# An antibody Fv against bacterial peptide methionine sulfoxide reductase

The target was a bacterial peptide methionine sulfoxide reductase: MASGPKPQYLLRLDELTDGYSVVLYGNKKWGATKTTFTGGRSTKFYAEALDGSDFISLNLYRTRNGPKLKPCEMPAEKVIDFLKNYICFDQP

The starting binder was an antibody Fv: VH: EVQLLESGGGLVQPGGSLRLSCAASGFTISSKFMSWVRQAPGKGLELVSDIPRSNSTTATYYSDSVKDRFTISRDDSKNTLYLQMNSLRAEDTAVYYCTVEKADYFLYWGQGTLVTVSS VL: DIQLTQSPSSLSASVGDRVTITCRASQSITDLGLYSFHWYQQKPGKAPKLLIYRASKLHSGVPSRFSGSGSGTDFTLTISSLQPEDFATYYCQHDTWTPTTFGGGTKVEIK

Co-folded model of the target and the binder:
Amino acid sequence: MASGPKPQYLLRLDELTDGYSVVLYGNKKWGATKTTFTGGRSTKFYAEALDGSDFISLNLYRTRNGPKLKPCEMPAEKVIDFLKNYICFDQP
Amino acid sequence: EVQLLESGGGLVQPGGSLRLSCAASGFTISSKFMSWVRQAPGKGLELVSDIPRSNSTTATYYSDSVKDRFTISRDDSKNTLYLQMNSLRAEDTAVYYCTVEKADYFLYWGQGTLVTVSS
Amino acid sequence: DIQLTQSPSSLSASVGDRVTITCRASQSITDLGLYSFHWYQQKPGKAPKLLIYRASKLHSGVPSRFSGSGSGTDFTLTISSLQPEDFATYYCQHDTWTPTTFGGGTKVEIK
């Protein structure tokens, strides 16, 4: 359907493999879990600082009108900043 | 208090080069997307380039109007952003603003430095 | 690329007037659900300042006479009672399916 460049934070979400991974954000290690449902139409993302100090939670839905990213009871800025700025633990 | 201080603007002839600097204080640029936005006299705003945080796999961005002529870079040890401008043209005449992004908008702006390309 | 077309390009109004500025996107920009759409105010000789983010949320310190609304392709910025310090140029911005771009600006002049 519609195609073209995506916002950087959506591309960054797509770059993570499904399942659990460790990333760096805010000078801390975070455990991040990405789970994709219904043939890719729904994605749940949850990340938690390994020291327990903070977390990120969002859902992504892919609809006929395009993707919709919904932060779970947190500001959009928080999830966008995380997605744009995390570093993969074992990649430079 | 967040501050961004641009420098390096001036008068240059077509085909010349300039390097702009943006000294940041009040935050660490290494963790942020940083950008250059320009405004030609009497005109609107144009994103020139942005650079992701340090050690990101995300590529730098250049507008088509400056691609292959301008290079954005950072020196985290000096908390400073740069824009190397080569092969300057009259249409590059503008005030150049250093900015820092929050999420997907430009939150803090410097006062700008004027670049005039004229023969 | 998504183009943002602002109208009018300029206007003159009296102190106390209600002023409405529109920004139209060439494609829908609410498809992410986040409203990656923002407004800036720029006074002569100064850098732009963030005014409204996410189409409708006032940035810290912005007077309540400013408001934003819209969805899809059509967005508005409203000043409910124009003040002398609101003499400025206003820009819209998006960051959705393409590299971020700005509208062409709307210059507001006080009569």
């Amino acid at each position: 359907m519609a195609s073209g460049p995506k916002p950087q934070y959506l591309l960054r979400l797509d770059e993570l493999t499904d399942g659990y991974s460790v990333v760096l954000y805010g000078n801390k290690k975070w455990g991040a879990t990405k789970t994709t449902f219904t043939g890719g139409r729904s994605t749940k993302f949850y990340a938690e600082a390994l020291d327990g100090s903070d977390f990120i939670s969002l859902n992504l839905y892919r609809t006929r009108n395009g993707p919709k990213l919904k932060p779970c009871e947190m500001p959009a800025e928080k999830v966008i900043d995380f997605l744009k700025n995390y570093i993969c633990f074992d990649q430079p | 208090e967040v501050q961004l201080l641009e420098s390096g603007g001036g008068l240059v002839q077509p085909g010349g080069s300039l390097r702009l600097s943006c000294a940041a204080s009040g935050f660490t640029i290494s963790s942020k997307f940083m950008s250059w936005v320009r405004q030609a006299p009497g005109k609107g705003l144009e994103l020139v380039s942005d650079i992701p945080r340090s050690n990101s796999t995300t590529a730098t961005y250049y507008s088509d109007s400056v691609k292959d002529r301008f290079t954005i870079s950072r020196d985290d040890s000096k908390n400073t952003l740069y824009l190397q401008m080569n092969s300057l043209r009259a249409e590059d005449t503008a005030v150049y603003y250093c900015t820092v992004e929050k999420a997907d908008y430009f939150l803090y702006w410097g006062q700008g430095t004027l670049v005039t390309v004229s023969s | 690329d998504i183009q943002l077309t602002q109208s009018p390009s300029s206007l003159s109004a009296s102190v106390g007037d209600r002023v409405t500025i529109t920004c139209r996107a060439s494609q829908s920009i609410t498809d992410l659900g986040l409203y990656s759409f923002h407004w800036y105010q720029q006074k002569p000789g100064k850098a732009p300042k963030l005014l409204i983010y996410r189409a409708s949320k006032l940035h810290s310190g912005v007077p309540s006479r400013f408001s934003g609304s819209g969805s899809g392709t059509d967005f508005t910025l409203t000043i409910s009672s124009l003040q002398p310090e609101d003499f400025a140029t206003y820009y819209c911005q998006h960051d959705t399916w393409t590299p971020t771009t700005f509208g062409g600006g709307t210059k507001v002049e006080i009569k």

Binder residues carry the prefix H: for the heavy chain or L: for the light chain, and target residues have no prefix. Numbering is sequential along each chain, not by an antibody scheme. All structures and effects on binding described here were predicted by a model, and none was measured at the bench.

The site centered on two helical stretches of the target, one bearing Q8 and Y9 and the other running from A76 to N85. The binder's CDR-H3 loop formed salt bridges with D81 and K84 and rested against I80. CDR-L1 lay along P67, L69 and P71, while L:R54 paired with E77. Each round mutated the best design so far, called the incumbent, and was judged against it.

## The loops around Y9, I80 and N85

Round 1 changed D to S at position H:104, a CDR-H3 residue that only grazed Y9 and I80. Computed binding went down sharply, and the model could not place the variant with confidence. Such faint contacts did not explain the loss, though the aspartate may have helped to shape its loop.

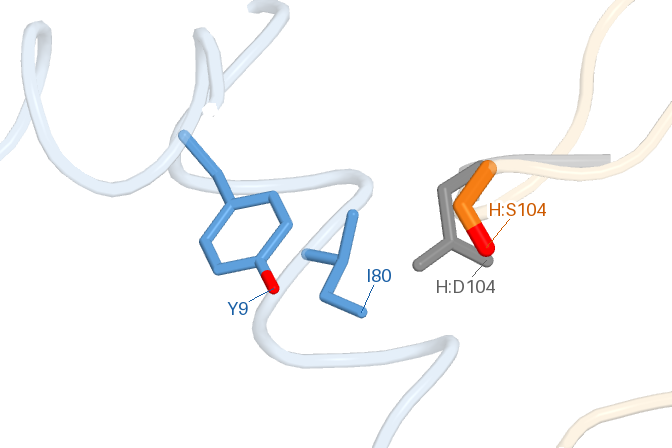
D to S at H:104 near Y9 and I80, overlaid on the earlier pose, with the old side chain gray, the new one orange and target residues blue. In every panel, a dashed line is a polar contact in that particular model; the text goes by what most predictions agree on, which may be fewer bonds.

Round 2 combined T to I at position H:58 in CDR-H2 with L to I at position L:32 in CDR-L1. The threonine brushed Q8 and R12. The leucine lay against P7 and P67, and its backbone hydrogen-bonded to those of P67 and L69. By the model, the variant was far less likely to bind, and no reliable complex emerged. Isoleucine branches close to the main chain and might have disturbed the backbone pairing at L:32, but the round did not separate the mutations.

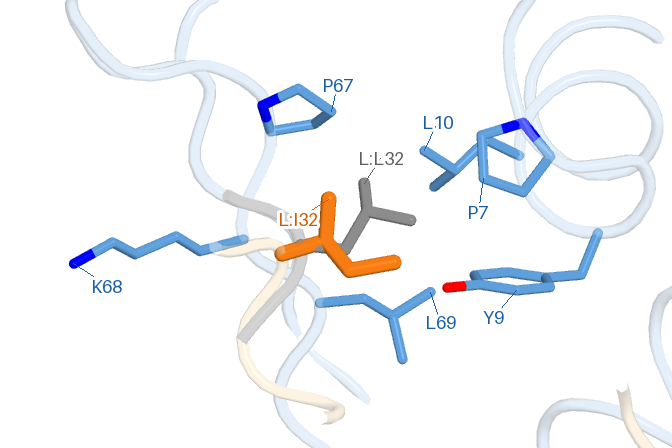
L to I at L:32, with target residues including P7, P67 and L69.

Round 3 changed S to F at position L:36, where the CDR-L1 serine hydrogen-bonded to Y9. The result was expected to be a much weaker binder, and its placement was uncertain. Phenylalanine has no hydroxyl to offer Y9, and its ring probably crowded the space beside that tyrosine.

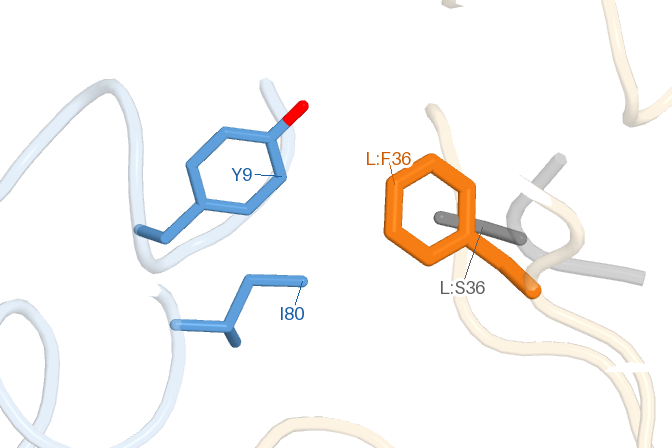
S to F at L:36, beside Y9 and I80.

Round 4 paired R to N at position H:53 with D to I at position L:31. The CDR-H2 arginine lay across N85 and I87 and hydrogen-bonded to the N85 backbone, while the CDR-L1 aspartate touched N65. Computed binding fell steeply. With no dependable structure to inspect, the loss could have come from either mutation.

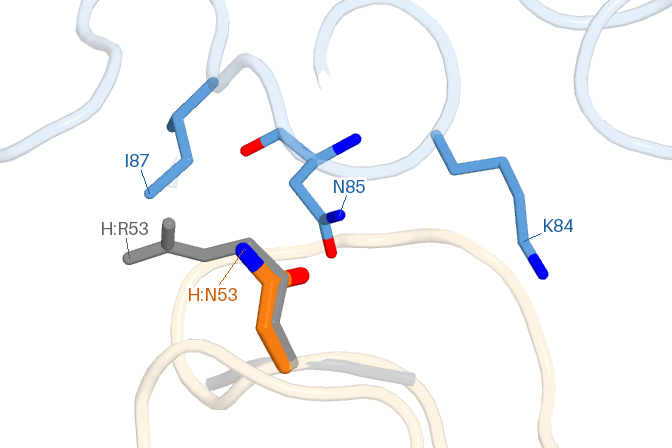
R to N at H:53, overlaid on the earlier pose near K84, N85 and I87.

Round 5 made the mutations S to R at position H:30 and R to N at position H:53. The CDR-H1 serine had no consistent partner, and the old arginine met N85 and I87. This design was expected to be a stronger binder, and it replaced the starting Fv as the incumbent, carrying both mutations forward.

H:N53 hydrogen-bonded to the K84 backbone and rested on I87, while H:R30 just reached L24 and I87. Nearby, H:S31 gained contact with N85 and I87, and H:F33 with R12. In exchange, H:K102 and H:Y105 stopped packing against E77, and L:L32 against P7. The shorter residue at H:53 may have let the heavy chain settle closer, although the credit belonged to the pair. Since asparagine was acceptable here, suspicion for round 4 shifted toward the L:31 mutation.

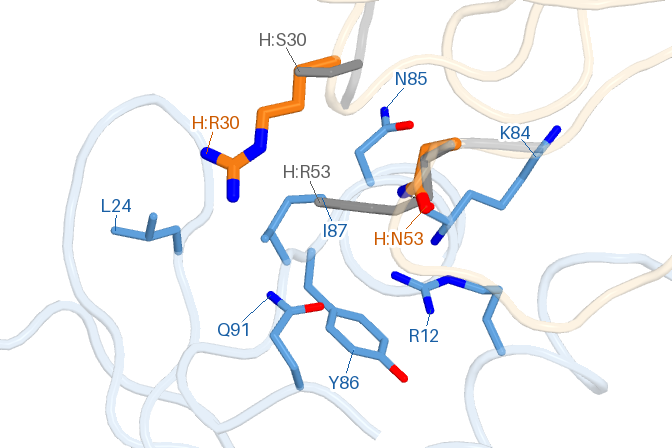
S to R at H:30 and R to N at H:53 near L24, K84, N85 and I87, with the old binder overlaid on the new pose.

## CDR-H1 and CDR-H3 along the K84 helix

Round 6 joined R to Y at position H:30 with A to W at position H:103. The arginine skimmed L24 and I87. The CDR-H3 alanine nestled among E77, I80 and D81, with its backbone hydrogen-bonded to D81 and K84. The model rated the variant far less likely to bind and found no convincing arrangement for it. Tryptophan was the likelier cause, because a bulky indole in that niche could push the loop off the helix.

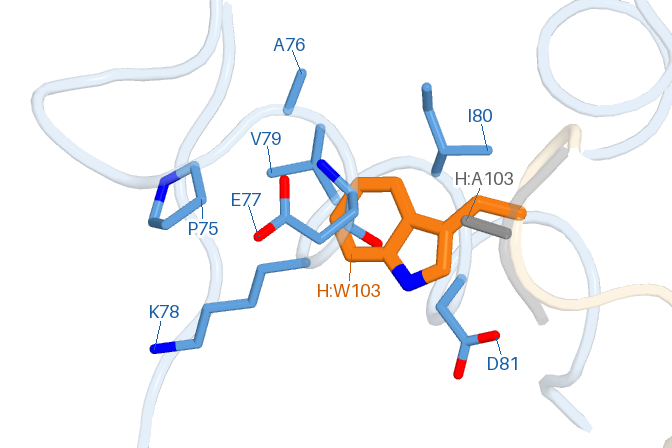
A to W at H:103, overlaid on the earlier pose against target residues P75 through D81.

Round 7 changed S to L at position H:31, which sat against N85 and I87. Computed binding dropped a long way. Leucine kept the I87 contact but lost N85, and across the interface L:L34 parted from P71. A small polar residue apparently fitted beside N85 better than a larger hydrocarbon did.

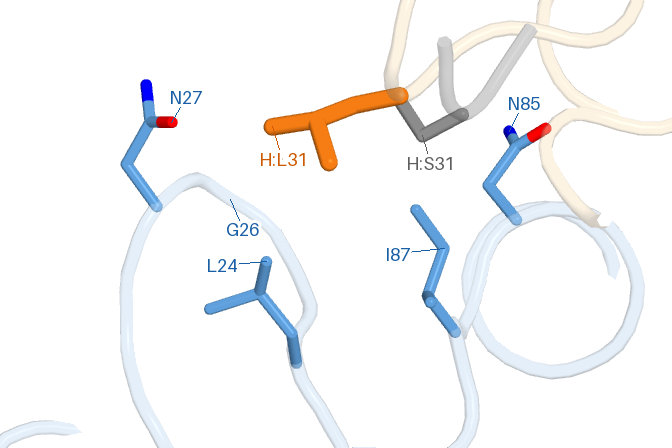
S to L at H:31, with target residues including L24, N85 and I87.

Round 8 changed E to D at position H:101, the CDR-H3 salt-bridge partner of K84. A much weaker binder was predicted. The bridge survived, but H:D104 no longer rested on I80. Reaching the lysine with a side chain one methylene shorter may have strained the loop, though the contacts accounted poorly for so large an effect.

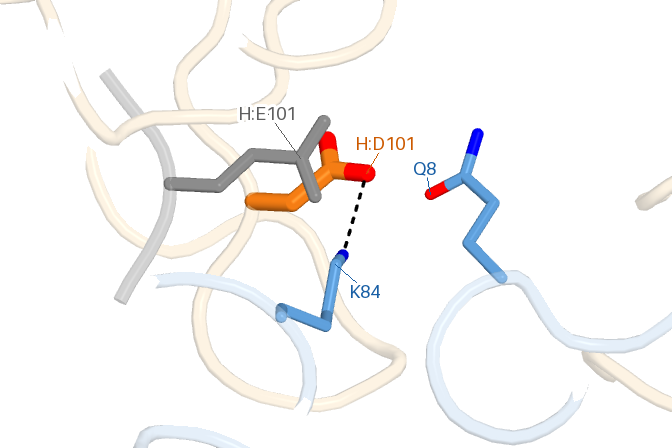
E to D at H:101, near Q8 and K84.

## The Q8 helix and neighboring I80

Round 9 changed T to I at position H:58 alone. In the incumbent, this threonine hydrogen-bonded to E15 through both its side chain and its backbone. Computed binding went up, and the mutation joined H:R30 and H:N53 in a new incumbent.

Isoleucine kept the backbone bond and spread over Q8, L11 and R12. H:T57 gained a hydrogen bond to E15, and the L:D31 backbone gained one to K68. The hydrophobic side chain probably suited L11 and the aliphatic stems of Q8 and R12, while its neighbor took over the lost polar role. This also pointed to the L:32 mutation as the trouble in round 2, although the background had since changed.

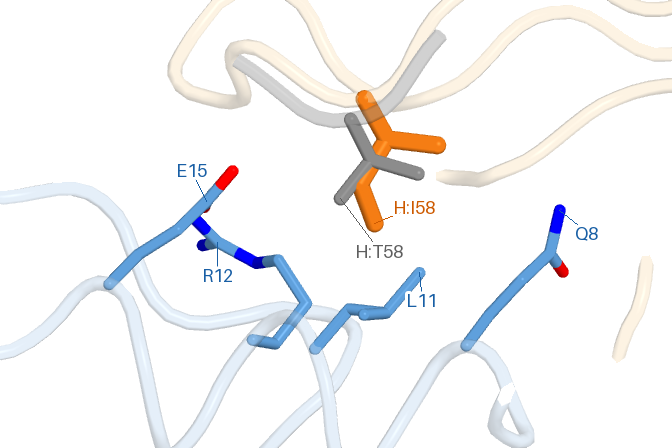
T to I at H:58, facing Q8, L11, R12 and E15.

Round 10 combined D to Q at position H:104 with S to I at position L:36. By then the aspartate leaned on I80 and the serine touched Y9 only lightly. The variant was far less likely to bind, by the model. Glutamine contacted Y9 and I80, but isoleucine found no lasting partner. H:N55 gained a hydrogen bond to R12, while the backbone bonds from H:A103 to K84 and from L:D31 to K68 disappeared, as did the contact of L:L34 with L69. Either larger residue might have displaced the surrounding loops.

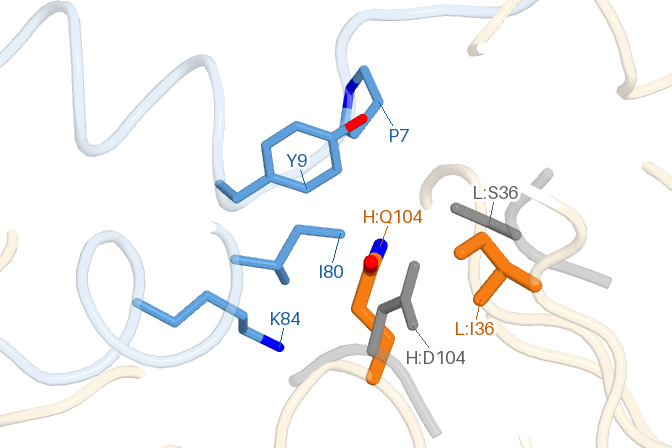
D to Q at H:104 and S to I at L:36, with P7, Y9, I80 and K84.

Round 11 changed D to V at position H:104, the same residue beside I80. Computed binding declined steeply. Valine still met I80, yet H:I58 lost Q8, L:D31 lost K68 and L:L34 lost L69. Covering I80 was evidently not enough. As with serine and glutamine, removing the carboxylate may have altered how CDR-H3 sat among the other loops.

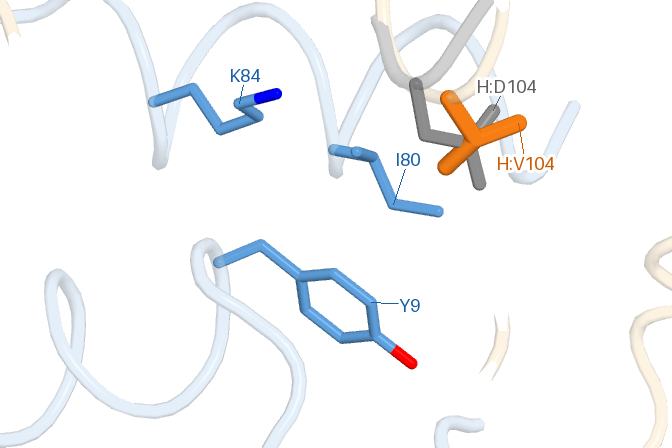
D to V at H:104, near Y9, I80 and K84.

Round 12 brought together D to P at position H:104 and K to A at position L:57. The aspartate contacted I80, and the CDR-L2 lysine lay at the fringe of E77. This variant was expected to be a far weaker binder and could not be positioned reliably. Proline restricts the backbone and removes its amide hydrogen, which would fit a shaping role for H:D104, but the loss of the lysine could also have contributed.

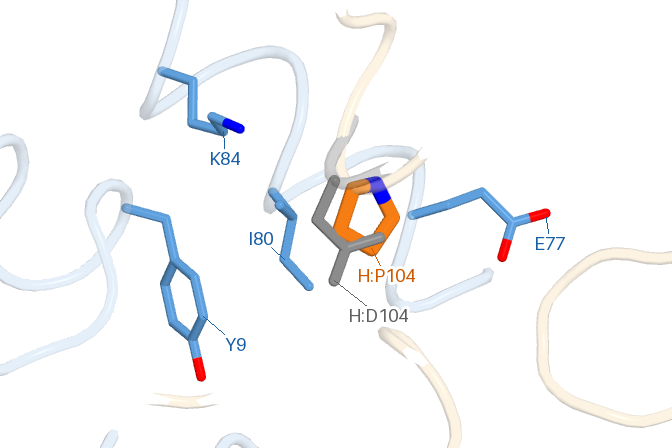
D to P at H:104, with Y9, E77, I80 and K84.

## CDR-H1 and CDR-H2 between I87 and E15

Round 13 changed only R to Y at position H:30, where arginine made glancing contact with L24 and I87. Computed binding was essentially unchanged, and the incumbent stayed. Tyrosine lay more fully against I87 without evident benefit, suggesting a tolerant edge position. That strengthened the case against tryptophan at H:103 in round 6.

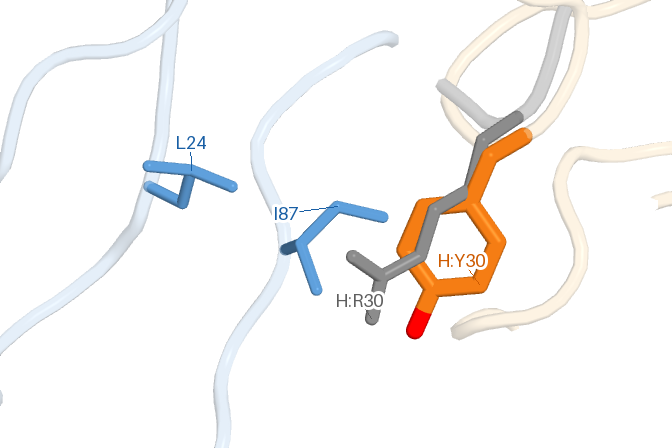
R to Y at H:30, beside L24 and I87.

Round 14 changed F to W at position H:33, whose CDR-H1 ring spanned Q8, R12 and K84. The model found the variant about as likely to bind, so phenylalanine was retained. Tryptophan kept those contacts and added a hydrogen bond to the K84 backbone. However, H:I58 lost Q8 and traded its backbone bond to E15 for packing, and L:D31 lost its bond to K68. The gains and losses may have canceled.

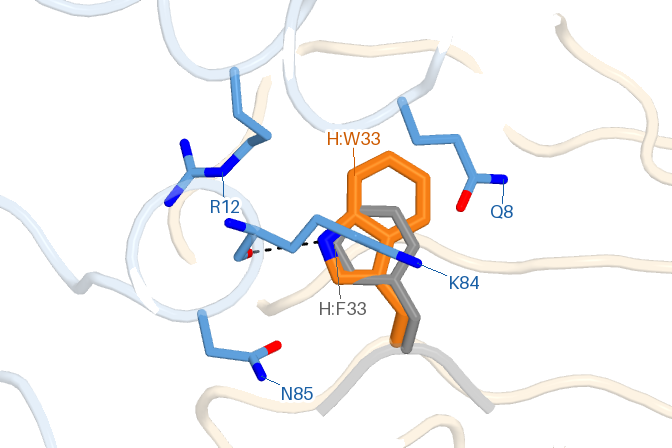
F to W at H:33, among Q8, R12, K84 and N85.

Round 15 paired F to R at position H:33 with D to E at position L:31. The ring contacted Q8, R12 and K84, and the aspartate's backbone bonded to K68. Computed binding went down greatly. The Fv adopted a different pose, in which arginine merely brushed L11 and E15 and glutamate held no stable contact. A positive charge between R12 and K84 was plausibly repelled, although the light-chain mutation could not be cleared.

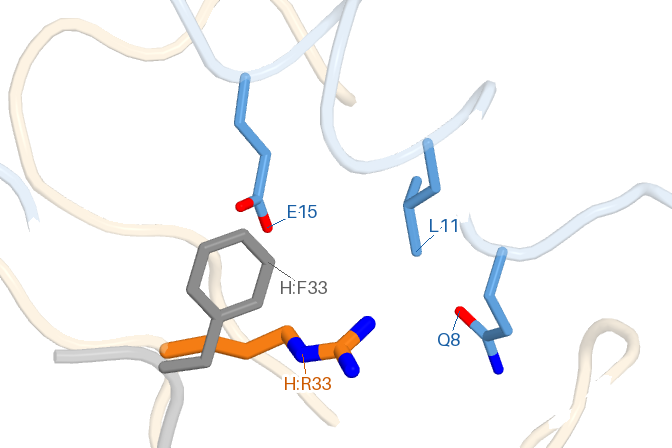
F to R at H:33 near Q8, L11 and E15, with the old binder overlaid on the new pose.

Round 16 introduced F to G at position H:33 and S to G at position H:56. The phenylalanine bridged Q8, R12 and K84, while the CDR-H2 serine touched R12 and hydrogen-bonded to E15. The prediction was a much weaker binder with no well-defined placement. Glycine removed both side chains and probably loosened both loops, leaving each mutation's share unknown.

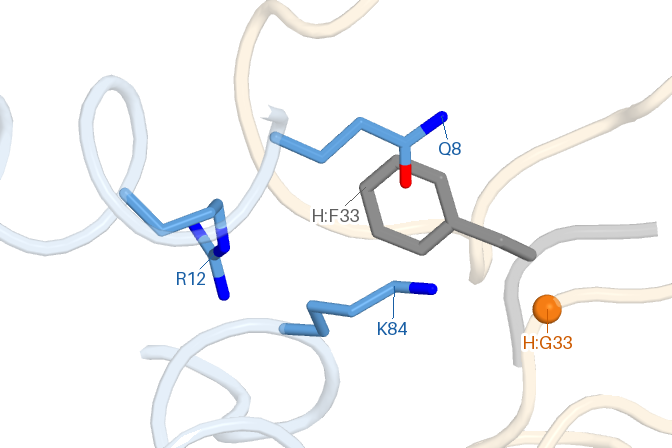
F to G at H:33, with Q8, R12 and K84.

Round 17 changed S to V at position H:56, replacing that same partner of R12 and E15. By the model, binding became far less likely. Valine made no persistent contact with the target. H:S31 also lost N85, H:F33 lost R12, and H:N53 lost a hydrogen bond to the Y86 backbone. A small hydroxyl-bearing residue seemed to suit this charged patch, and neither valine nor glycine supplied one.

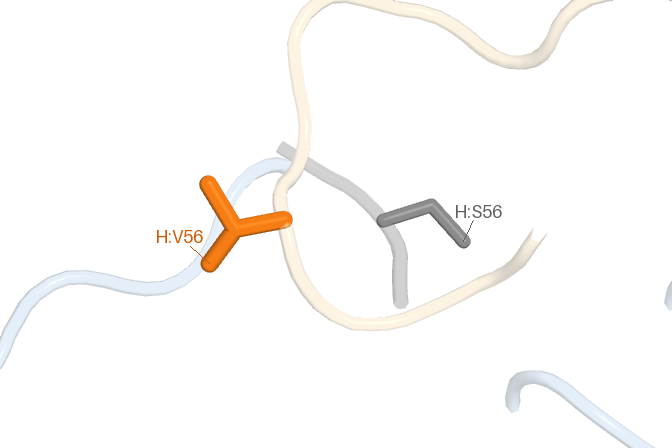
S to V at H:56, with the old binder overlaid on the new pose and no target residue near enough to draw.

## The interface as a whole

The best design was the incumbent established in round 9: VH: EVQLLESGGGLVQPGGSLRLSCAASGFTIRSKFMSWVRQAPGKGLELVSDIPNSNSTIATYYSDSVKDRFTISRDDSKNTLYLQMNSLRAEDTAVYYCTVEKADYFLYWGQGTLVTVSS VL: DIQLTQSPSSLSASVGDRVTITCRASQSITDLGLYSFHWYQQKPGKAPKLLIYRASKLHSGVPSRFSGSGSGTDFTLTISSLQPEDFATYYCQHDTWTPTTFGGGTKVEIK

It carried S to R at H:30, R to N at H:53 and T to I at H:58. It was expected to be a much stronger binder than the starting Fv, although confidence in its predicted interface was only moderate.

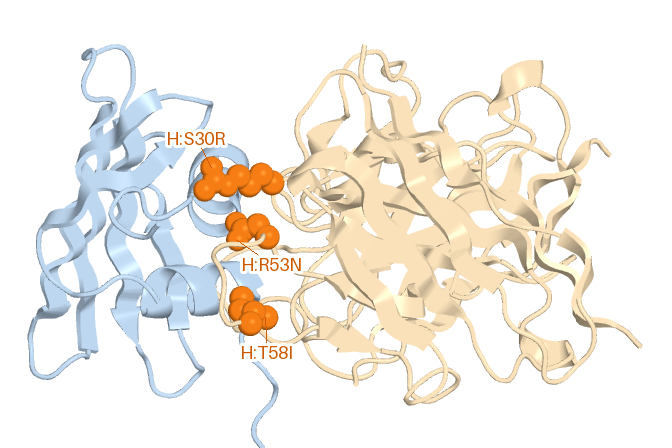
The final complex, with the target pale blue, the binder pale orange and the side chains that differ from the start as orange spheres.

The predictions favored a binder that engaged both helices and the loop after N85. On the Q8 helix, that meant hydrophobic isoleucine at H:58 against L11, with the hydroxyls of H:S56 and H:T57 bonded to E15. Between the helices, H:33 suited an aromatic ring, either phenylalanine or tryptophan. Along the K84 helix and the following loop, the model preferred glutamate's full reach at H:101, alanine at H:103, aspartate at H:104, serine at H:31 and asparagine at H:53, accompanied by arginine or tyrosine at H:30. The light chain added leucine packing from L:L32 and L:L34 and a salt bridge from L:R54 to E77, although the latter two positions were never varied.

The predictions argued against extra bulk at H:31 and L:36, a shorter acid at H:101, valine at H:56 and every tested replacement of H:D104. Less directly, paired mutations warned against bulk at H:103, arginine or glycine at H:33, and changes at L:31 or L:32.